# Nanobody variants against a multi-ubiquitin domain-containing protein

Our target is a multi-ubiquitin domain-containing protein from Micrococcales: MSAEASKKPDNPSTYEIVVNGQLKEVPAATVTYASVGAIAFPEHAGNGDITFVITYRKAHEPKEGSLTEGGTVEVKHRGTVFNVTFTRRS

The starting nanobody, numbered sequentially along its chain: EVQLQASGGGLVQAGGSLRLSCAASRSLFSLWFMGWYRQAPGKQRELVASIIFPSTTYYPDSVKGRFAISRDNAENTVYLQMNSLKPEDTAVYYCNTRDPLDRQFWGQGTQVTVSS

In silico complex, binder last:
């Protein structure tokens, strides 16, 4: 059963981002180092032995760069892209 | 500011089930992380289930396949369904949320005791 898209959703807007090539949703335009890291690697969320290395592009000013601990990125409603890797500190 | 109220703990025999609830004082749409942690006497607090907005779940191997986290956005409530409980699941269980600025909020603990 396919639904005809005759009416737009009434739900609050979310922001669509791309993380490591996969489409993800976030509930606000401001994203943090911790939240992007956890989206990419949920098993490493909050792990003090892990350092995320995050770059981004197609954001609001600054349009691209690195997202480091304590930092934030303002994402566009759609199209902002993150690349996330990690290393172990110890 | 988010206030969390956890409930649903109790005493259950091994192999049994319990469902924990965590009611939030504000919309879950404003939160990027919702999770359940547990702490047994003499042990460190450990994550046992989480949802990353909107619906990405994670479970450590110790509970995978037995625990299921879910949420009801209309009621601003997060649930933890715990099945096939074992005595080693005995602990105080806490819910936790994190807002878009990564501020953390914790509920009071609810005791789960699994008898053999």
């Amino acid at each position: 059963m396919s639904a005809e898209a005759s009416k737009k959703p009434d739900n609050p807007s979310t922001y669509e981002i791309v993380v490591n090539g996969q489409l993800k949703e976030v509930p606000a335009a401001t994203v943090t180092y911790a939240s992007v890291g956890a989206i990419a690697f949920p098993e490493h969320a909050g792990n003090g032995d892990i350092t995320f290395v995050i770059t981004y592009r197609k954001a609001h000013e600054p349009k691209e760069g690195s997202l480091t601990e304590g930092g934030t990125v303002e994402v566009k409603h759609r199209g902002t892209v993150f690349n996330v890797t990690f290393t172990r500190r110890s | 500011e988010v206030q969390l109220q956890a409930s649903g703990g109790g005493l259950v025999q091994a192999g049994g089930s319990l469902r924990l609830s965590c009611a939030a004082s504000r919309s879950l749409f404003s939160l990027w992380f919702m999770g359940w942690y547990r702490q047994a006497p003499g042990k460190q607090r450990e994550l046992v289930a989480s949802i990353i907005f909107p619906s990405t779940t994670y479970y450590p191997d110790s509970v995978k396949g037995r625990f299921a986290i879910s949420r009801d956005n209309a009621e601003n409530t997060v649930y933890l369904q715990m099945n096939s409980l074992k005595p080693e699941d005995t602990a105080v269980y806490y819910c936790n949320t994190r807002d878009p600025l990564d501020r953390q909020f914790w509920g009071q603990g609810t005791q789960v005791t699994v008898s053999s």

Every structure and every effect on binding here comes from computational prediction, not from measurement.

## F53I

We begin with F53I, which is predicted to bind far worse than the starting design, our incumbent. In CDR2, F53 lies against target residues T14, E25, V26 and P27. With isoleucine, the nanobody cannot be placed reliably. Both side chains are hydrophobic, so the patch probably needs something more, such as the reach and flat face of the ring.

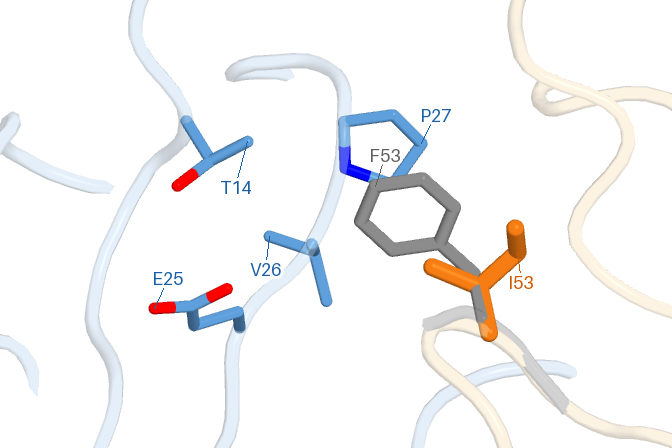
F53I beside target T14, E25, V26 and P27, with the old side chain gray, the new one orange and target residues blue. Dashes in these pictures mark polar contacts in a single prediction; the description keeps to bonds found in a majority of the models.

## F53K

With F53K, predicted binding is greatly reduced. You might imagine lysine pairing with the target's E25, but no dependable complex emerges. A flexible, charged chain seems a poor substitute for a ring resting on target V26 and P27.

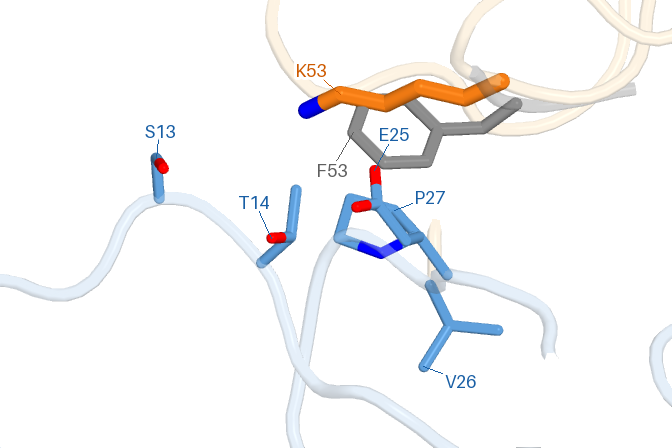
F53K with target S13, T14, E25, V26 and P27.

## F53N/D102P

F53N/D102P comes out far behind in the prediction. A small amide takes the place of the ring, while proline constrains CDR3 where D102 grazed the target's T32 and A34. The binding position becomes uncertain. Losing F53 could be enough, given what we have seen, but the proline may contribute.

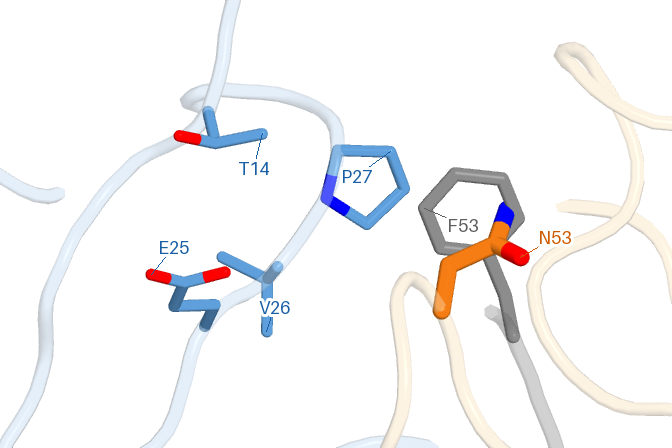
F53N with target T14, E25, V26 and P27.

## S30D/S55D

S30D/S55D comes out ahead in the prediction and becomes the incumbent. Neither serine has a lasting contact with the target. Afterwards, D30 in CDR1 just brushes the target's P27, and D55 in CDR2 still has no consistent partner. Such sparse contacts do not explain the gain, and we cannot say which replacement supplies it.

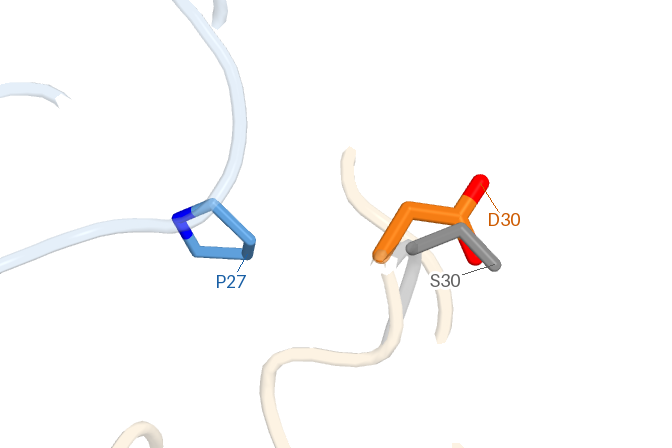
S30D near target P27.

## I52M/D102K

Against this new incumbent, I52M/D102K is predicted to bind much worse. I52 in CDR2 sits against target A38, I39 and P42, a nonpolar patch, and D102 now rests on target T32. The variant has no trustworthy placement. Methionine may fit less snugly than branched isoleucine, or the long, positive lysine may be unwelcome; the two effects are entangled.

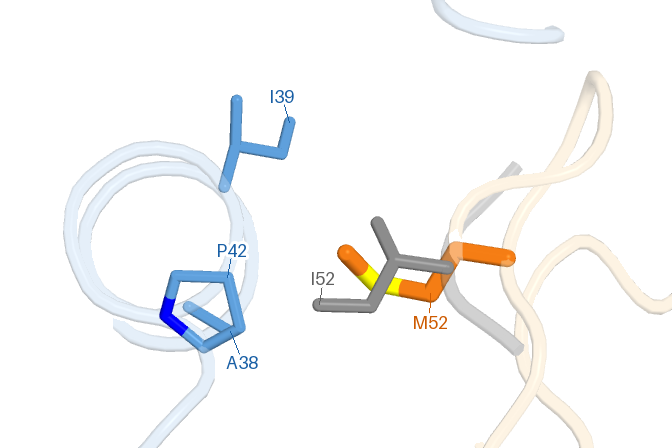
I52M with target A38, I39 and P42, the variant laid onto the earlier design's pose.

## D30E/L101Y

For D30E/L101Y, predicted binding is reduced. Lengthening the acid at position 30 loses the light touch on the target's P27. In CDR3, L101 skims target T30 and T32, whereas tyrosine skims only T32. The binder's D102 does gain a hydrogen bond to that same threonine, so notice that a new hydrogen bond does not guarantee a better design.

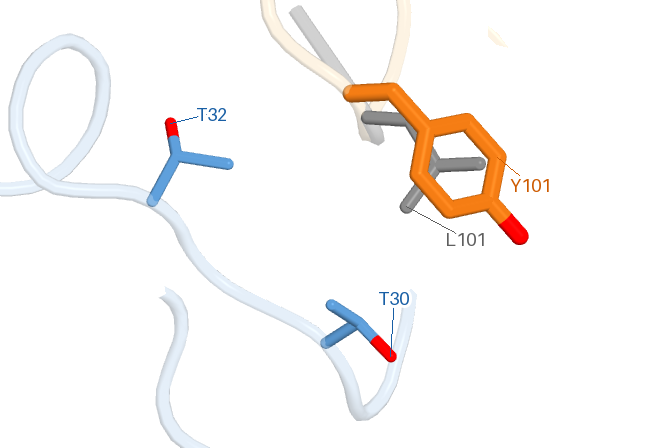
L101Y with target T30 and T32.

## P54N/L101T

P54N/L101T falls far behind the incumbent in the prediction. P54 leans on the target's E25 and, as a proline, restricts the CDR2 backbone right beside F53. Asparagine relaxes that restriction, while threonine shortens the side chain near target T30 and T32. No reliable arrangement is found, perhaps because CDR2 loses its shape, though either replacement could be responsible.

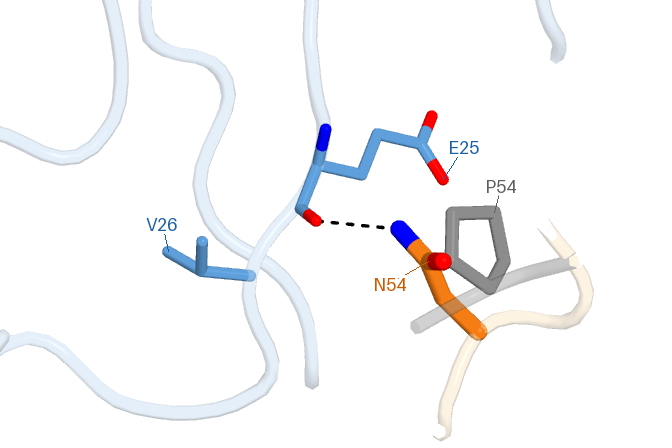
P54N with target E25 and V26.

## W32F/F53Q

The prediction puts W32F/F53Q well behind, by a large margin. W32 in CDR1 spans the target's P27 and its helical residues A34, S35 and A38. Phenylalanine offers a smaller ring there, and glutamine removes the ring at 53 altogether. The docking becomes uncertain, but because F53 is already known to be sensitive, we learn little about phenylalanine at 32.

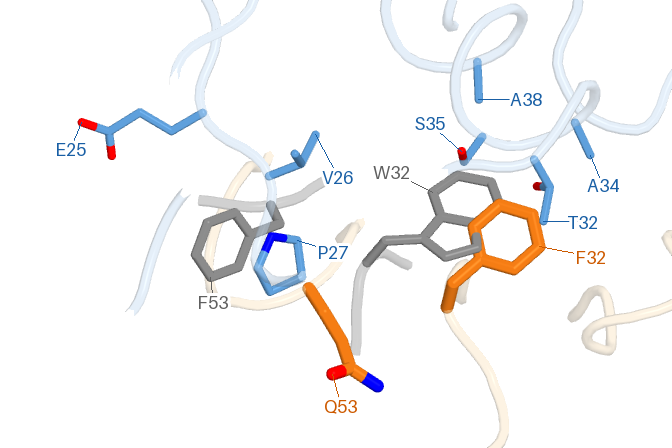
W32F/F53Q with target E25, V26, P27, T32, A34, S35 and A38.

## W32S

W32S is predicted to bind far worse, and here the replacement stands alone. Tryptophan covers target P27, A34, S35 and A38; with serine, the partners find no convincing fit. Those target side chains are small, so the binder presumably has to supply the bulk that fills the space between them.

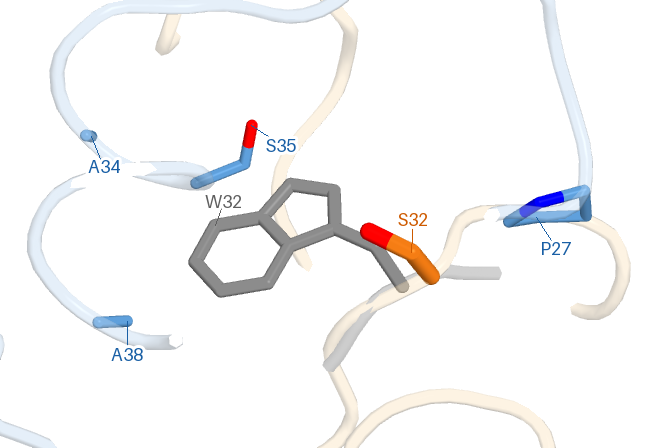
W32S with target P27, A34, S35 and A38.

## L31V/D102G

Predicted binding drops sharply with L31V/D102G. L31 in CDR1 only grazes the target's P27, and D102 lies against its T32. Both side chains shrink, and the complex is no longer modelled reliably. Glycine removes the side chain facing the threonine and may loosen CDR3, although valine could also disturb CDR1.

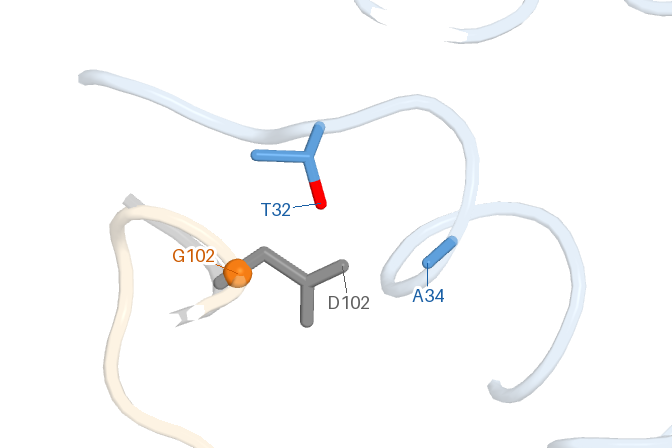
D102G with target T32 and A34.

## P100L/D102S

P100L/D102S comes out behind in the prediction. In CDR3, P100 rests on the target's A28; leucine meets target P27 instead, and the nanobody shifts. Serine at 102 keeps the contact with target T32 and adds a hydrogen bond to it. That looks useful locally, so the lost proline is a plausible culprit, but this pair cannot establish it.

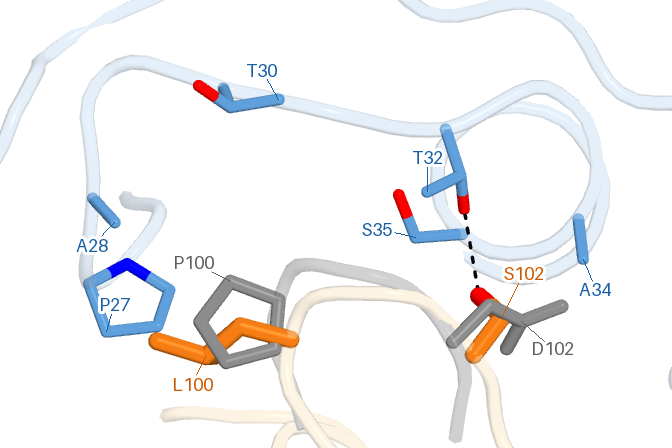
P100L/D102S with target P27, A28, T30, T32, A34 and S35.

## I52F/F53W

I52F/F53W is predicted to bind much worse. Two neighbouring CDR2 residues grow at once, one facing target A38, I39 and P42, the other facing the stretch from E25 to P27 and nearby T14. Neither set of contacts can be confirmed in the variant, whose placement is uncertain. Crowding is a reasonable guess: extra hydrophobic surface helps only if it fits.

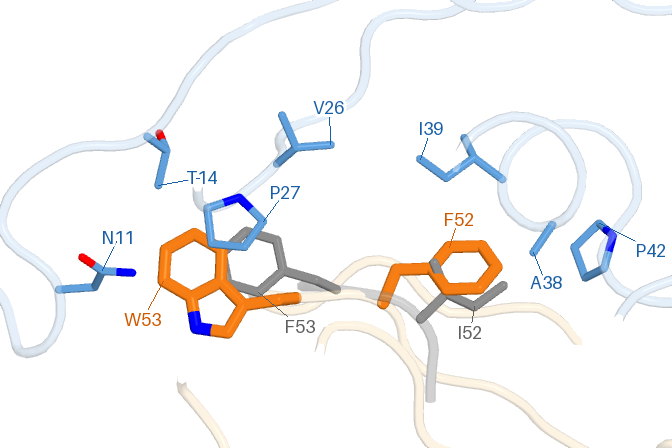
I52F/F53W with target N11, T14, V26, P27, A38, I39 and P42.

## W32Q/I52W

With W32Q/I52W, we see a large reduction in predicted binding. W32 and I52 both touch the target's A38, covering adjoining parts of its helix. The variant puts a polar chain at 32 and a tryptophan at 52, and yields no credible complex. A large ring at one position apparently cannot stand in for a large ring at the other.

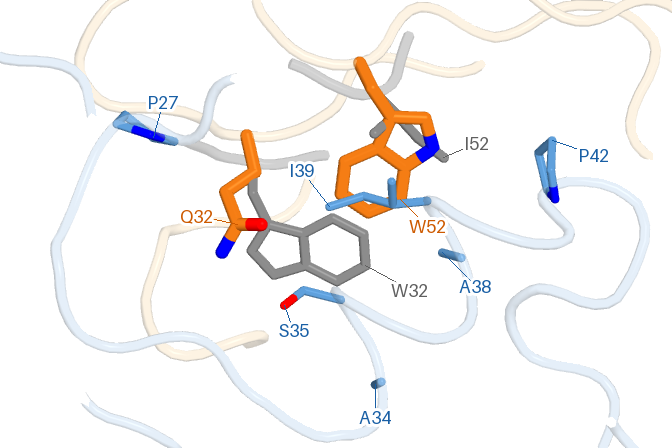
W32Q/I52W with target P27, A34, S35, A38, I39 and P42.

## F29R

F29R is predicted to bind better, and we carry it forward alongside S30D/S55D. In the incumbent, F29 of CDR1 makes only glancing contact with the target's P27, and arginine does the same. The gain belongs to this replacement, yet the contacts do not account for it. A positive charge might suit a target rich in acidic residues, but no salt bridge is seen.

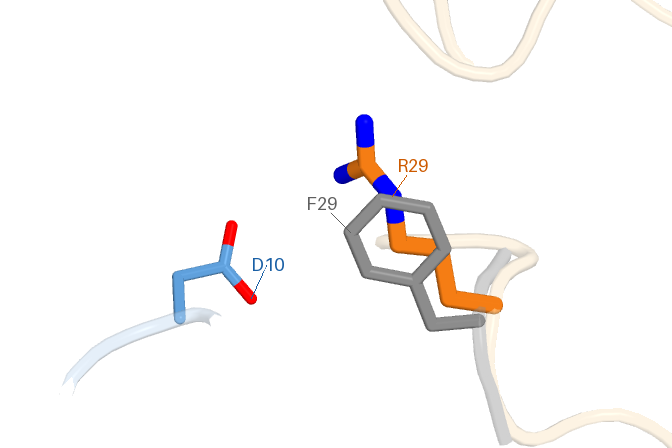
F29R with target D10.

## P100E/L101Y

P100E/L101Y comes out far behind in the prediction. Glutamate still meets the target's A28, but it brings a charge to a nonpolar side chain and gives up proline's rigidity. L101, which in this incumbent sits against target T30, becomes a tyrosine that only brushes T30 and T32. Both variants containing L101Y have lost, though each had another replacement that could share the blame.

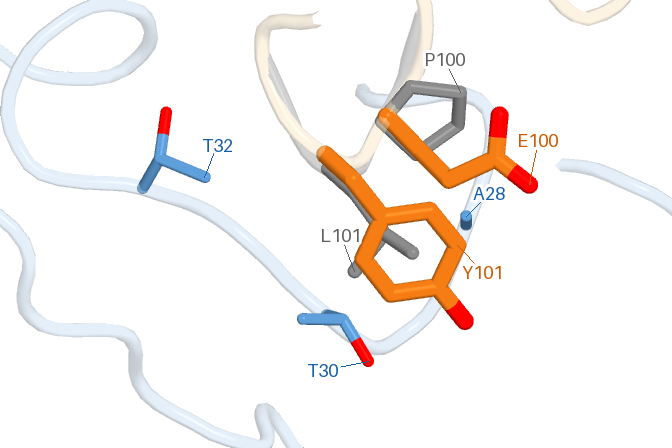
P100E/L101Y with target A28, T30 and T32.

## L31F/D102S

With L31F/D102S, predicted binding is improved, and this variant takes over as the incumbent. Phenylalanine at 31 skims the target's P27 just as leucine did. Serine at 102 stays against target T32 and adds a hydrogen bond, as a small hydroxyl beside threonine readily can. We saw that bond in the losing P100L/D102S, which strengthens our suspicion of P100L. Still, neither replacement here is tested alone, so they share the credit.

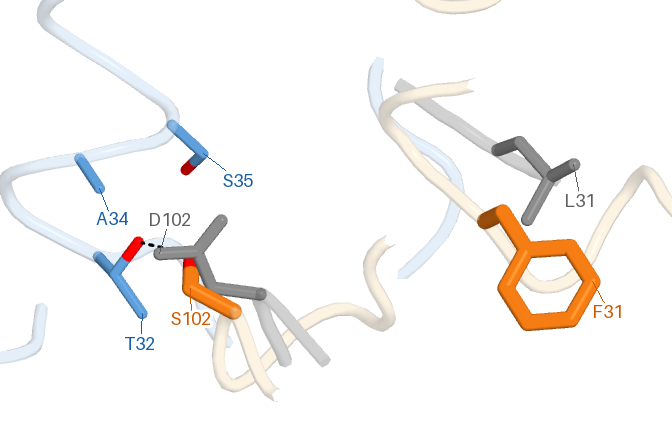
L31F/D102S with target T32, A34 and S35.

## P54N/P100L

P54N/P100L is predicted to bind far worse than that incumbent. It removes two prolines, one against the target's E25 and one against its A28, and leaves the nanobody without a well-defined position. Each replacement has appeared in a losing pair before. That fits the idea that these prolines hold CDR2 and CDR3 in shape, without proving it for either.

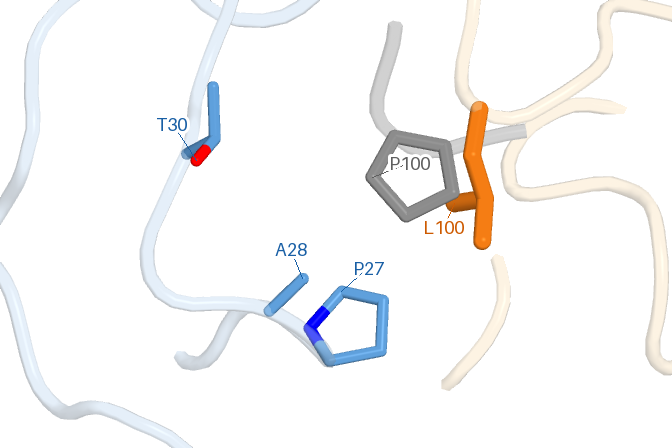
P100L with target P27, A28 and T30.

## P54I/Y58N

For P54I/Y58N, predicted binding is greatly reduced. Y58 in CDR2 lies across target P42 and E43, in the loop beyond the helix, and asparagine offers much less surface. Isoleucine keeps position 54 nonpolar beside target E25, but lacks proline's backbone constraint. No dependable complex results, and either loss might explain that.

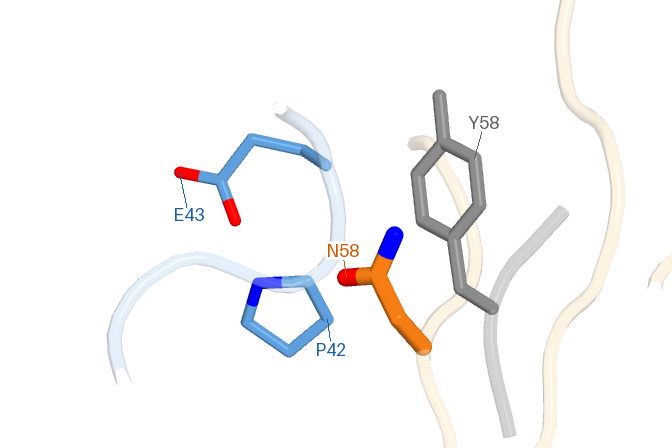
P54I/Y58N is represented by Y58N, with target P42 and E43.

## What this target asks of a binder

The best design overall carries F29R/S30D/L31F/S55D/D102S. It comes out far ahead of the start in the prediction, with a confidently modelled interface.

Its sequence is: EVQLQASGGGLVQAGGSLRLSCAASRSLRDFWFMGWYRQAPGKQRELVASIIFPDTTYYPDSVKGRFAISRDNAENTVYLQMNSLKPEDTAVYYCNTRDPLSRQFWGQGTQVTVSS

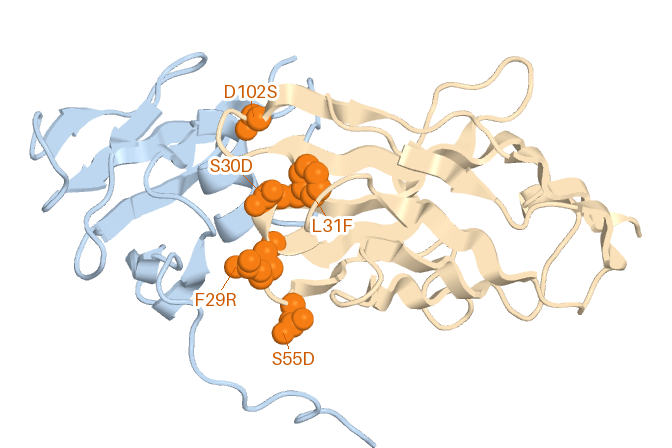
The whole final complex, with the target pale blue, the binder pale orange and side chains that differ from the start as orange spheres.

The predictions favor keeping two aromatic anchors on the binder: W32 over target P27, A34, S35 and A38, and F53 over target E25, V26 and P27. These have the clearest support, because single replacements at either position cause large predicted losses.

Around them, the favored binder keeps a branched hydrophobe, I52, against target A38, I39 and P42, and a ring, Y58, against target P42 and E43. Its prolines at 54 and 100 meet target E25 and A28, respectively. In CDR3, L101 rests on target T30, and the small, polar S102 hydrogen-bonds to target T32. Evidence for these positions comes from paired replacements, so hold it more loosely.

The room for predicted improvement lies at the margins, with arginine at binder position 29, aspartates at 30 and 55 together, and phenylalanine at 31 together with serine at 102. The predictions argue against shrinking the anchors or making them polar, adding bulk at 52 and 53, giving up the two prolines, or putting tyrosine at 101. They favor preserving the closely fitted, largely nonpolar centre and varying the residues around its edge.